Side-chain recognition between a minibinder and a DUF3291 protein

The target was a DUF3291 domain-containing protein from Pseudomonadota.

Target sequence: MAQYELAQLNIALMKGPIDSALMADFVANLDRINALAEASAGYRWRLKTDDGNATALRPFGDEMLVNLSVWRDVQALRDFVFGPEHLAIMQQRRQWFEKMPQAYMVLWWVPAGVAPTVEDAKAALDHLRAHGPTPRAFTFRAAFPPPDAGAGHAAGQTAERFVDECPAG

Starting minibinder sequence: RREALVERIREAFRRAFFDDDDEDFLEEAVEYTARALLSDDEGARRAAARFLLEDVGMSREEFRELLREVRR

Predicted complex (target, then binder):
Amino acid sequence: MAQYELAQLNIALMKGPIDSALMADFVANLDRINALAEASAGYRWRLKTDDGNATALRPFGDEMLVNLSVWRDVQALRDFVFGPEHLAIMQQRRQWFEKMPQAYMVLWWVPAGVAPTVEDAKAALDHLRAHGPTPRAFTFRAAFPPPDAGAGHAAGQTAERFVDECPAG
Amino acid sequence: RREALVERIREAFRRAFFDDDDEDFLEEAVEYTARALLSDDEGARRAAARFLLEDVGMSREEFRELLREVRR
């Protein structure tokens, strides 16, 4: 019984305004990449507006694009992130985004069925930047099991139950 | 050997694919691609091969040598 699901945040510093000619090719790929994520085994949720993406949201500043999503587990996310279609887009990222001077991607566990807030995501990124990977906030290179698997305490007795969610796979 | 496979993929990614300094992301991508080539899942193997040839731009000769490592 899964009591937790994996949240992922990444931020990216845009080289120009989202509606500029410089960003046009990135924007042209958004619907396809978002559809790929939604069709991936273990996909659960992503932050978006009524337009179907997050490009209008500026929780990390006017120049910072945000991606926030939830997945069944680390492997489900890994299968999307490092799959060939997504890697092909990442190959082009320096056309659109600056190199980041600090950690720009963070993973953490959230209760199953709960969508994290932007404030949760900022706290996780701040924690990773301050302490490196820990069970509270981590990376693919240094991933941690969900709290229930590592602790052996009765967390499942007090957490919301994940029921009847079988989107893919 | 598995390490030889990983190194060949890493060289190809560095040479042609990733122009940035995120070594952790690069290493994860390399290891994932290597694992896909070694997978029992034919779909995963085929997708990884296509990616290496078409997007990463491995030559046919380089890819053939890579496949010899997969078969070891």
């Amino acid at each position: 019984m899964a009591q937790y699901e994996l949240a992922q945040l990444n931020i990216a510093l845009m080289k120009g305004p989202i509606d500029s000619a410089l960003m046009a090719d990135f924007v042209a790929n958004l619907d396809r990449i978002n559809a790929l994520a939604e069709a991936s085994a273990g996909y659960r949720w992503r932050l978006k507006t009524d337009d179907g993406n997050a490009t209008a949201l500026r929780p990390f500043g006017d120049e910072m694009l945000v991606n926030l999503s939830v997945w069944r587990d680390v492997q489900a996310l890994r299968d999307f992130v490092f799959g060939p279609e997504h890697l092909a887009i990442m190959q082009q990222r320096r056309q659109w985004f600056e190199k980041m001077p600090q950690a720009y991607m963070v993973l953490w566990w959230v209760p199953a069925g709960v969508a994290p807030t932007v404030e949760d995501a900022k706290a996780a990124l701040d924690h990773l930047r301050a302490h490196g990977p820990t069970p509270r906030a981590f990376t693919f290179r240094a991933a941690f099991p969900p709290p229930d698997a590592g602790a052996g305490h009765a967390a499942g007795q007090t957490a919301e139950r994940f029921v009847d969610e079988c989107p893919a796979g | 050997r598995r390490e030889a496979l990983v190194e060949r993929i890493r060289e190809a990614f560095r040479r042609a694919f990733f122009d940035d300094d995120d070594e952790d992301f690069l290493e994860e991508a390399v290891e994932y691609t290597a694992r896909a080539l070694l997978s029992d899942d034919e779909g995963a193997r085929r997708a990884a091969a296509r990616f290496l040839l078409e997007d990463v731009g491995m030559s046919r000769e380089e890819f053939r040598e890579l496949l010899r490592e997969v078969r070891r």

All structures and effects described here were predicted by computation, and none was tested in the laboratory.

When introduced into the starting binder, A16Q+D22E+Y32F greatly impaired predicted binding. Binder Y32 had formed a hydrogen bond to target D79, which phenylalanine, lacking the hydroxyl, could not keep. The longer acid at binder position 22 left target Y104 for salt bridges with R93 and R94, while position 16 still only grazed target Q91. Binder F25 and A29 also lost packing. The new contacts apparently did not repay these losses, and the starting binder remained the parent sequence.

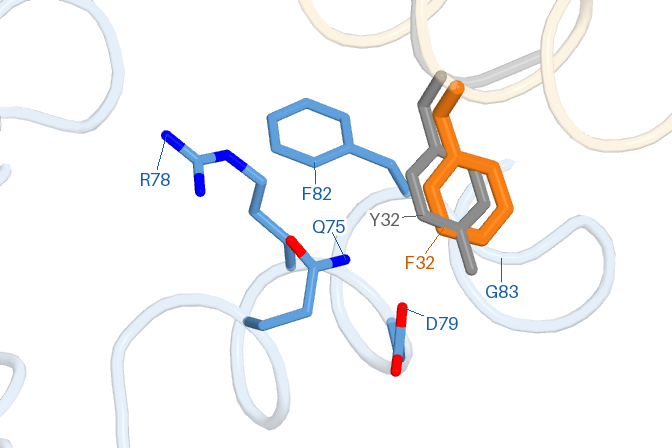
Y32F is shown with the old side chain in gray, the new one in orange, and target residues including R78, D79 and F82 in blue. The close-ups each come from a single predicted structure, whose polar contacts are dashed; only those that persist from model to model count as bonds in the text.

The affinity prediction for F18N+F25L+F51V moved up. Binder L25 kept contact with target F82 and M90 and exchanged L87 for F140, while binder V51 still lay against target P84 and L87. Position 18 made no lasting contact in either form. Elsewhere, binder F13 reached target L87, F17 reached M90, and the A16 backbone bonded to Q91, although A29 left L87. Smaller side chains may have let the surfaces settle together, but their separate contributions were unresolved. This design became the parent sequence.

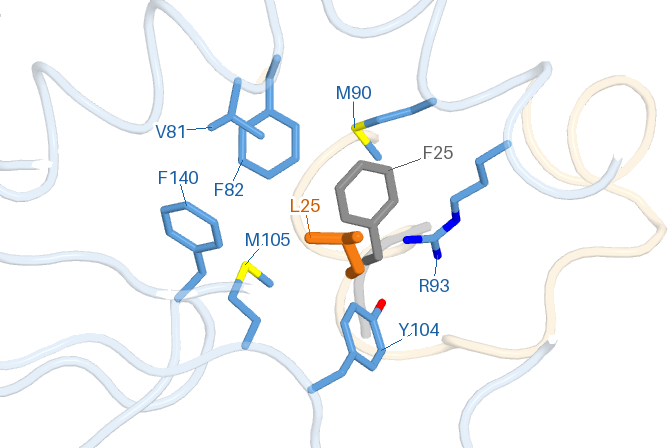
F25L is shown among target residues including F82, M90 and F140.

Next to the parent sequence, the F17M+D20A+R50K design was predicted to bind worse. Binder M17 retained target Q91 but lost M90, and the A16 backbone hydrogen bond disappeared. Binder K50 stayed on target P84 without the salt bridge that arginine had made to E85. Position 20 had no persistent partner before or after, making the other two substitutions the likelier causes.

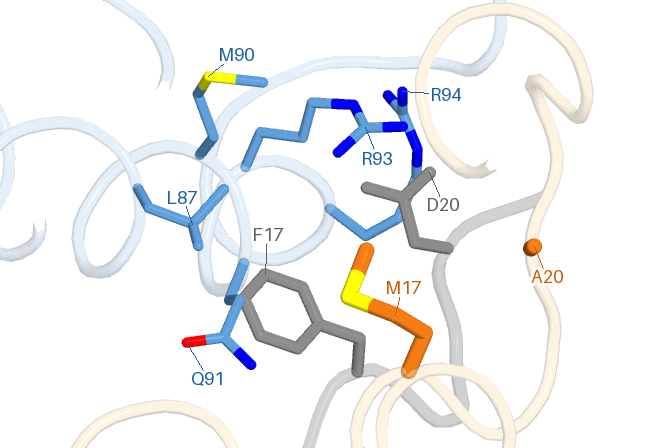
F17M+D20A is shown near target M90, Q91, R93 and R94.

Under A16R+A29V+Y32M, predicted affinity fell steeply. No reliable binding arrangement emerged, so the new contacts were unknown. In the parent sequence, binder A16 had bonded through its backbone to target Q91, A29 had rested on F82, and Y32 had covered R78, D79 and F82. Enlarging two small interface residues while removing the tyrosine plausibly spoiled that fit.

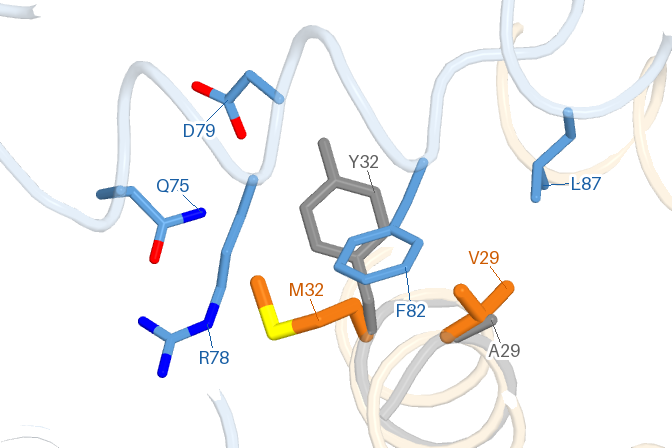
A29V+Y32M is laid onto the parent pose beside target R78, D79, F82 and L87.

With F13Y+A29F+R35E, modelled binding deteriorated sharply. Locally the changes looked attractive: binder Y13 kept target L87, F29 extended from F82 to L87 and M90, and E35 turned a like-charge pairing with R78 into a salt bridge. However, binder A16, F17 and E27 lost their respective contacts with target Q91, M90 and R141. The bulky ring at position 29 may have gained its contacts by displacing other parts of the binder.

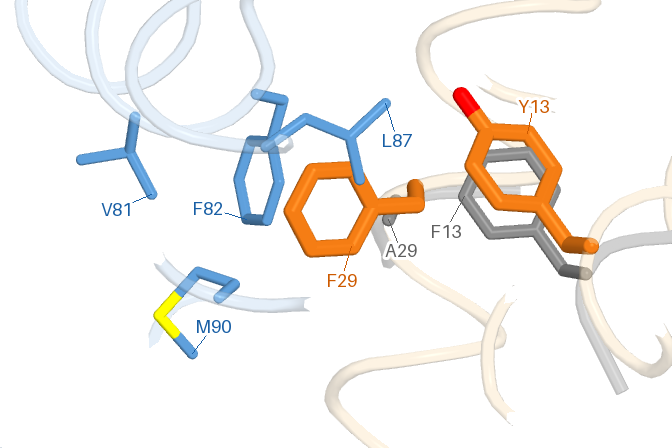
F13Y+A29F is shown with target V81, F82, L87 and M90.

Introduced alone, D55R had essentially no effect on predicted binding. Like aspartate, arginine at this site in the binder's third helix lay against target P84 and A88 and used its backbone to bond to Q91. None of these interactions requires a particular charge, which probably explained the tolerance. The substitution was not carried forward.

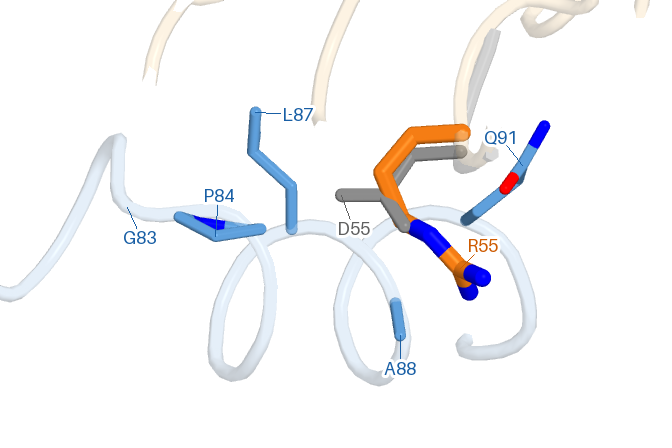
D55R is shown beside target P84, A88 and Q91.

The affinity prediction for D22E+D24T+E27D moved far down. Binder E22 lost the hydrogen bond and close packing that aspartate had made with target Y104. The salt bridge to target R141 passed from binder position 24 to 27, and binder F13 left target L87. Both designs containing D22E had thus lost the Y104 bond and fared much worse, suggesting that the acid's length mattered, although neither isolated it.

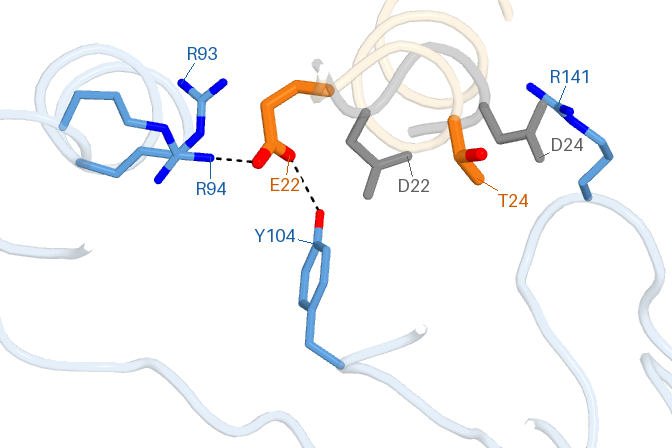
D22E+D24T is shown with target R93, R94, Y104 and R141.

Compared with the parent sequence, the E28Y design was expected to bind far worse. In the binder's second helix, E28 had paired with target R78 while lying against F82, F140 and R141. Tyrosine preserved that packing and even formed a hydrogen bond to R78, but supplied no negative charge. Contacts from binder F13 to target L87 and Y32 to D79 also diminished, so added bulk may have compounded the loss of the salt bridge.

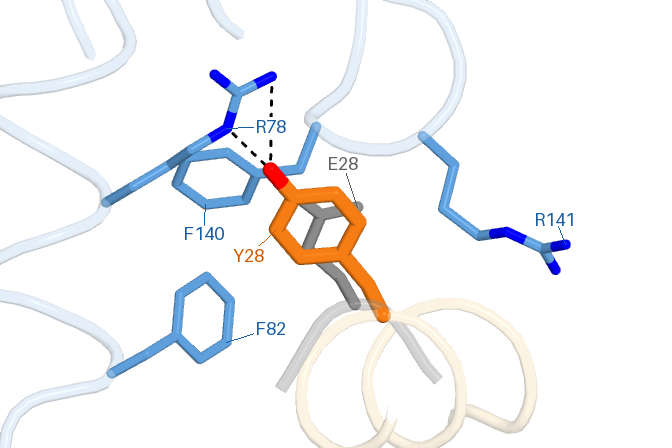
E28Y is shown with target R78, F82, F140 and R141.

Under F17Y+D55R+R60E, computed affinity went down. Binder Y17 gained a hydrogen bond to the backbone of target L87 but gave up M90. Binder R55 kept the existing contacts and added a bond to the target P84 backbone, while position 60 remained unengaged. Since D55R alone had been neutral, the lost nonpolar contact at position 17 was a reasonable suspect.

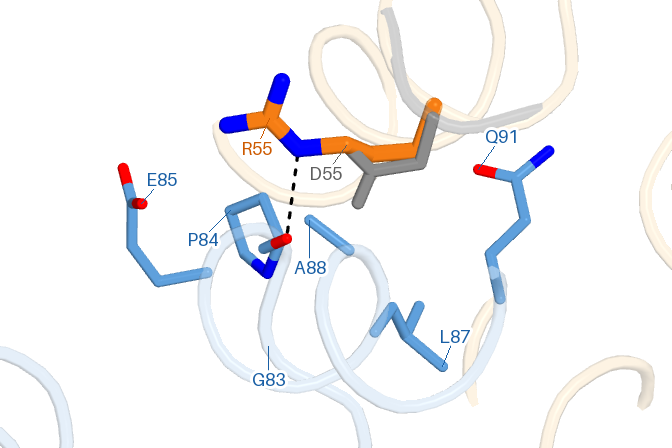
D55R from this design is shown near target P84, E85, A88 and Q91.

With D19E+D21L+D55R, predicted binding deteriorated relative to the parent sequence. Binder D21 had made a salt bridge to target R94 and rested against K99, whereas leucine merely brushed M90 and R93. Binder position 19 lost a marginal contact, position 55 kept its partners, and D20 came against target R94. Removing an acid from a loop facing basic residues probably accounted for the decline.

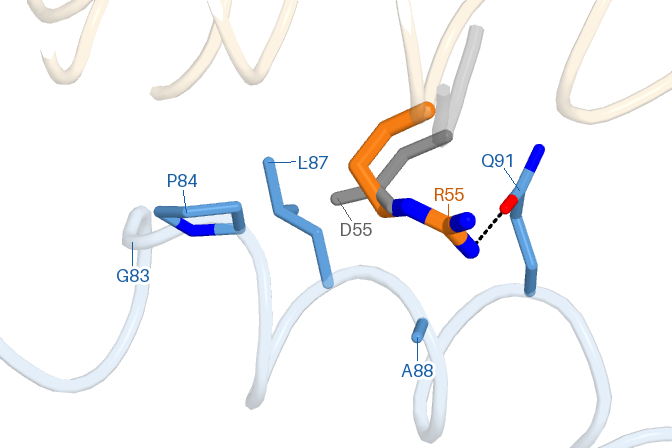
D55R from this design is shown with target P84, L87, A88 and Q91.

When placed in the binder, F13V+D19W+D20F impaired predicted binding. The shorter V13 no longer reached target L87. Binder W19 settled on target M90 and Q91 and F20 grazed M90, but binder F17 lost M90 and A16 lost its bond to Q91. The new aromatic groups seemed to compete for a surface that was already occupied.

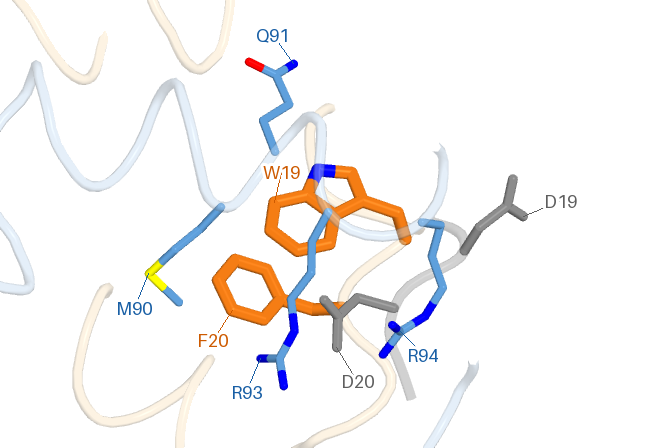
D19W+D20F is shown beside target M90, Q91, R93 and R94.

The affinity prediction for F17I+D19R+E28K dropped sharply, and the binder could not be placed on the target with confidence. Lysine replaced the acid that had paired with target R78, arginine entered the loop near target K99, and the ring that had touched target M90 was removed. Charge repulsion was a plausible contributor, though the old contacts were the only guide.

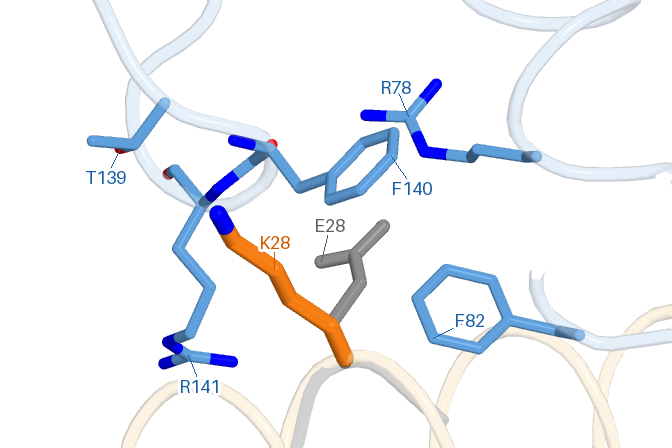
E28K is laid onto the parent pose near target R78, F82, F140 and R141.

Next to the parent sequence, the A47Q design was predicted to bind about equally well. Alanine in the binder's third helix had scarcely reached target P84, and glutamine made fuller contact with it. A flexible polar side chain against proline apparently offered little net benefit, and alanine was retained.

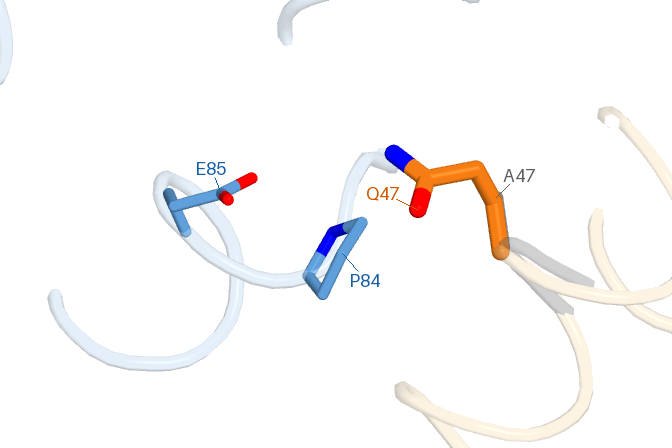
A47Q is shown beside target P84 and E85.

Under F17I alone, modelled affinity went down. Isoleucine in the binder's loop still touched target Q91 but lost M90, just as methionine and tyrosine had in earlier designs. This isolated substitution supported the inference that the flat, nonpolar phenyl ring was particularly suited to the target's methionine.

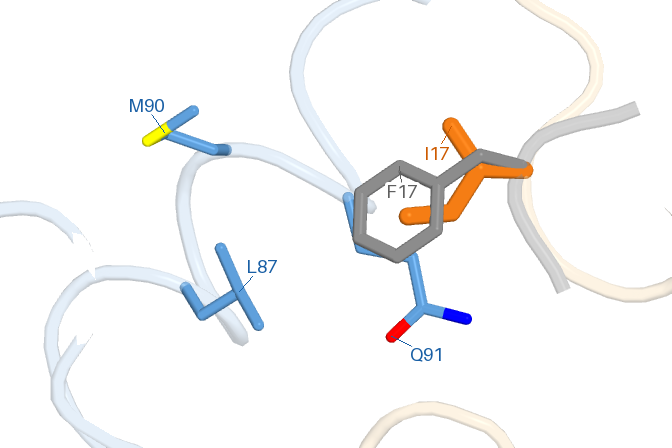
F17I is shown with target L87, M90 and Q91.

With E28M, predicted binding deteriorated greatly. Methionine maintained packing against target F82, F140 and R141 but could not form the salt bridge to R78, and binder F17 also lost target M90. A flexible side chain and an aromatic one had now both preserved local packing at a large cost, pointing to the charge of binder E28 as the important feature.

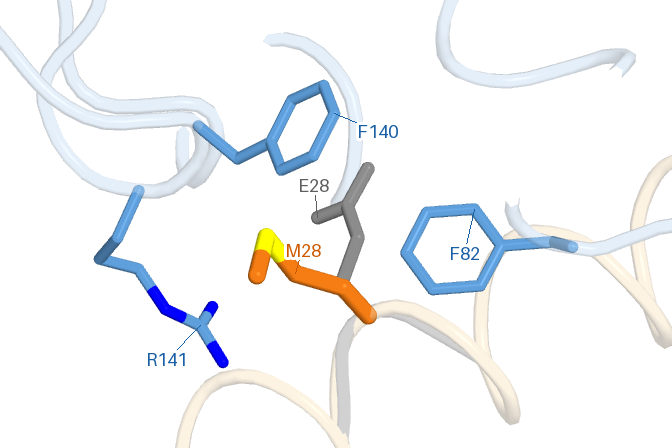
E28M is shown near target F82, F140 and R141, with the old binder laid onto the new pose.

When introduced into the binder, D55V improved predicted binding. Valine kept the contacts with target P84 and A88 and added L87, although the backbone hydrogen bond to Q91 was lost. Aspartate and arginine had performed alike here, so this nonpolar patch probably preferred a compact hydrophobic group to either charge, since charged groups are costly to withdraw from water. This design became the parent sequence.

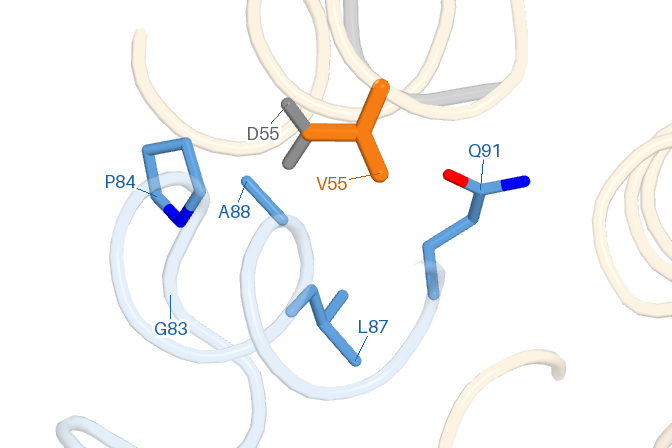
D55V is shown with target P84, L87, A88 and Q91.

The affinity prediction for R35T stayed about level. Binder R35 had sat near the similarly charged target R78, whereas threonine made no persistent contact. Any repulsion was evidently mild, or its removal was offset by something the contacts did not reveal. The substitution was not kept.

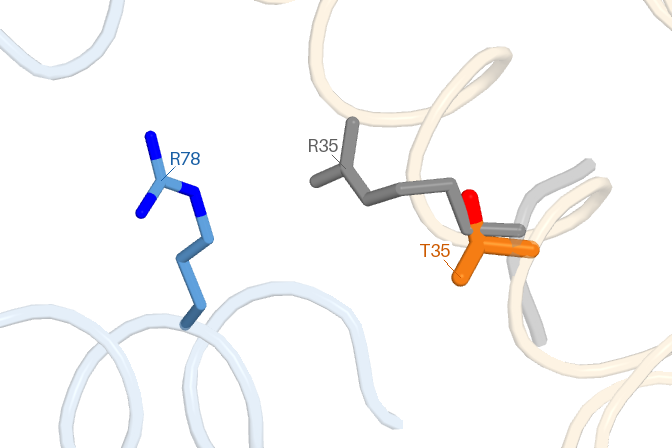
R35T is shown beside target R78.

The best design overall carried F18N+F25L+F51V+D55V. It was predicted to bind better than the starting binder, and its interface was modelled with confidence.

Final minibinder sequence: RREALVERIREAFRRAFNDDDDEDLLEEAVEYTARALLSDDEGARRAAARVLLEVVGMSREEFRELLREVRR

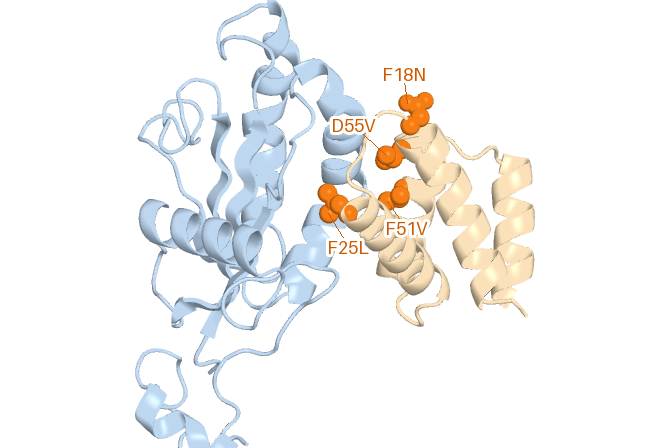
The final complex is shown with the target in pale blue, the binder in pale orange, and side chains that differ from the start as orange spheres.

The predictions favored a binder that covered the target's nonpolar surface with closely fitting side chains and met the surrounding basic residues with acids. Single substitutions gave the clearest preferences: glutamate at binder position 28 for target R78, phenylalanine at 17 for M90 and Q91, and valine at 55 for P84, L87 and A88. Combined substitutions suggested, less firmly, keeping binder Y32 for target D79, the short acid D22 for Y104, F13 for L87, and an acidic loop facing R93, R94 and K99. They also supported moderate aliphatic groups at binder positions 25 and 51 and a small residue at 29, whereas positions 35 and 47 tolerated the single changes tried. The predictions disfavored removing the charge at 28, replacing the ring at 17, and adding bulk that gained new contacts at the expense of established ones.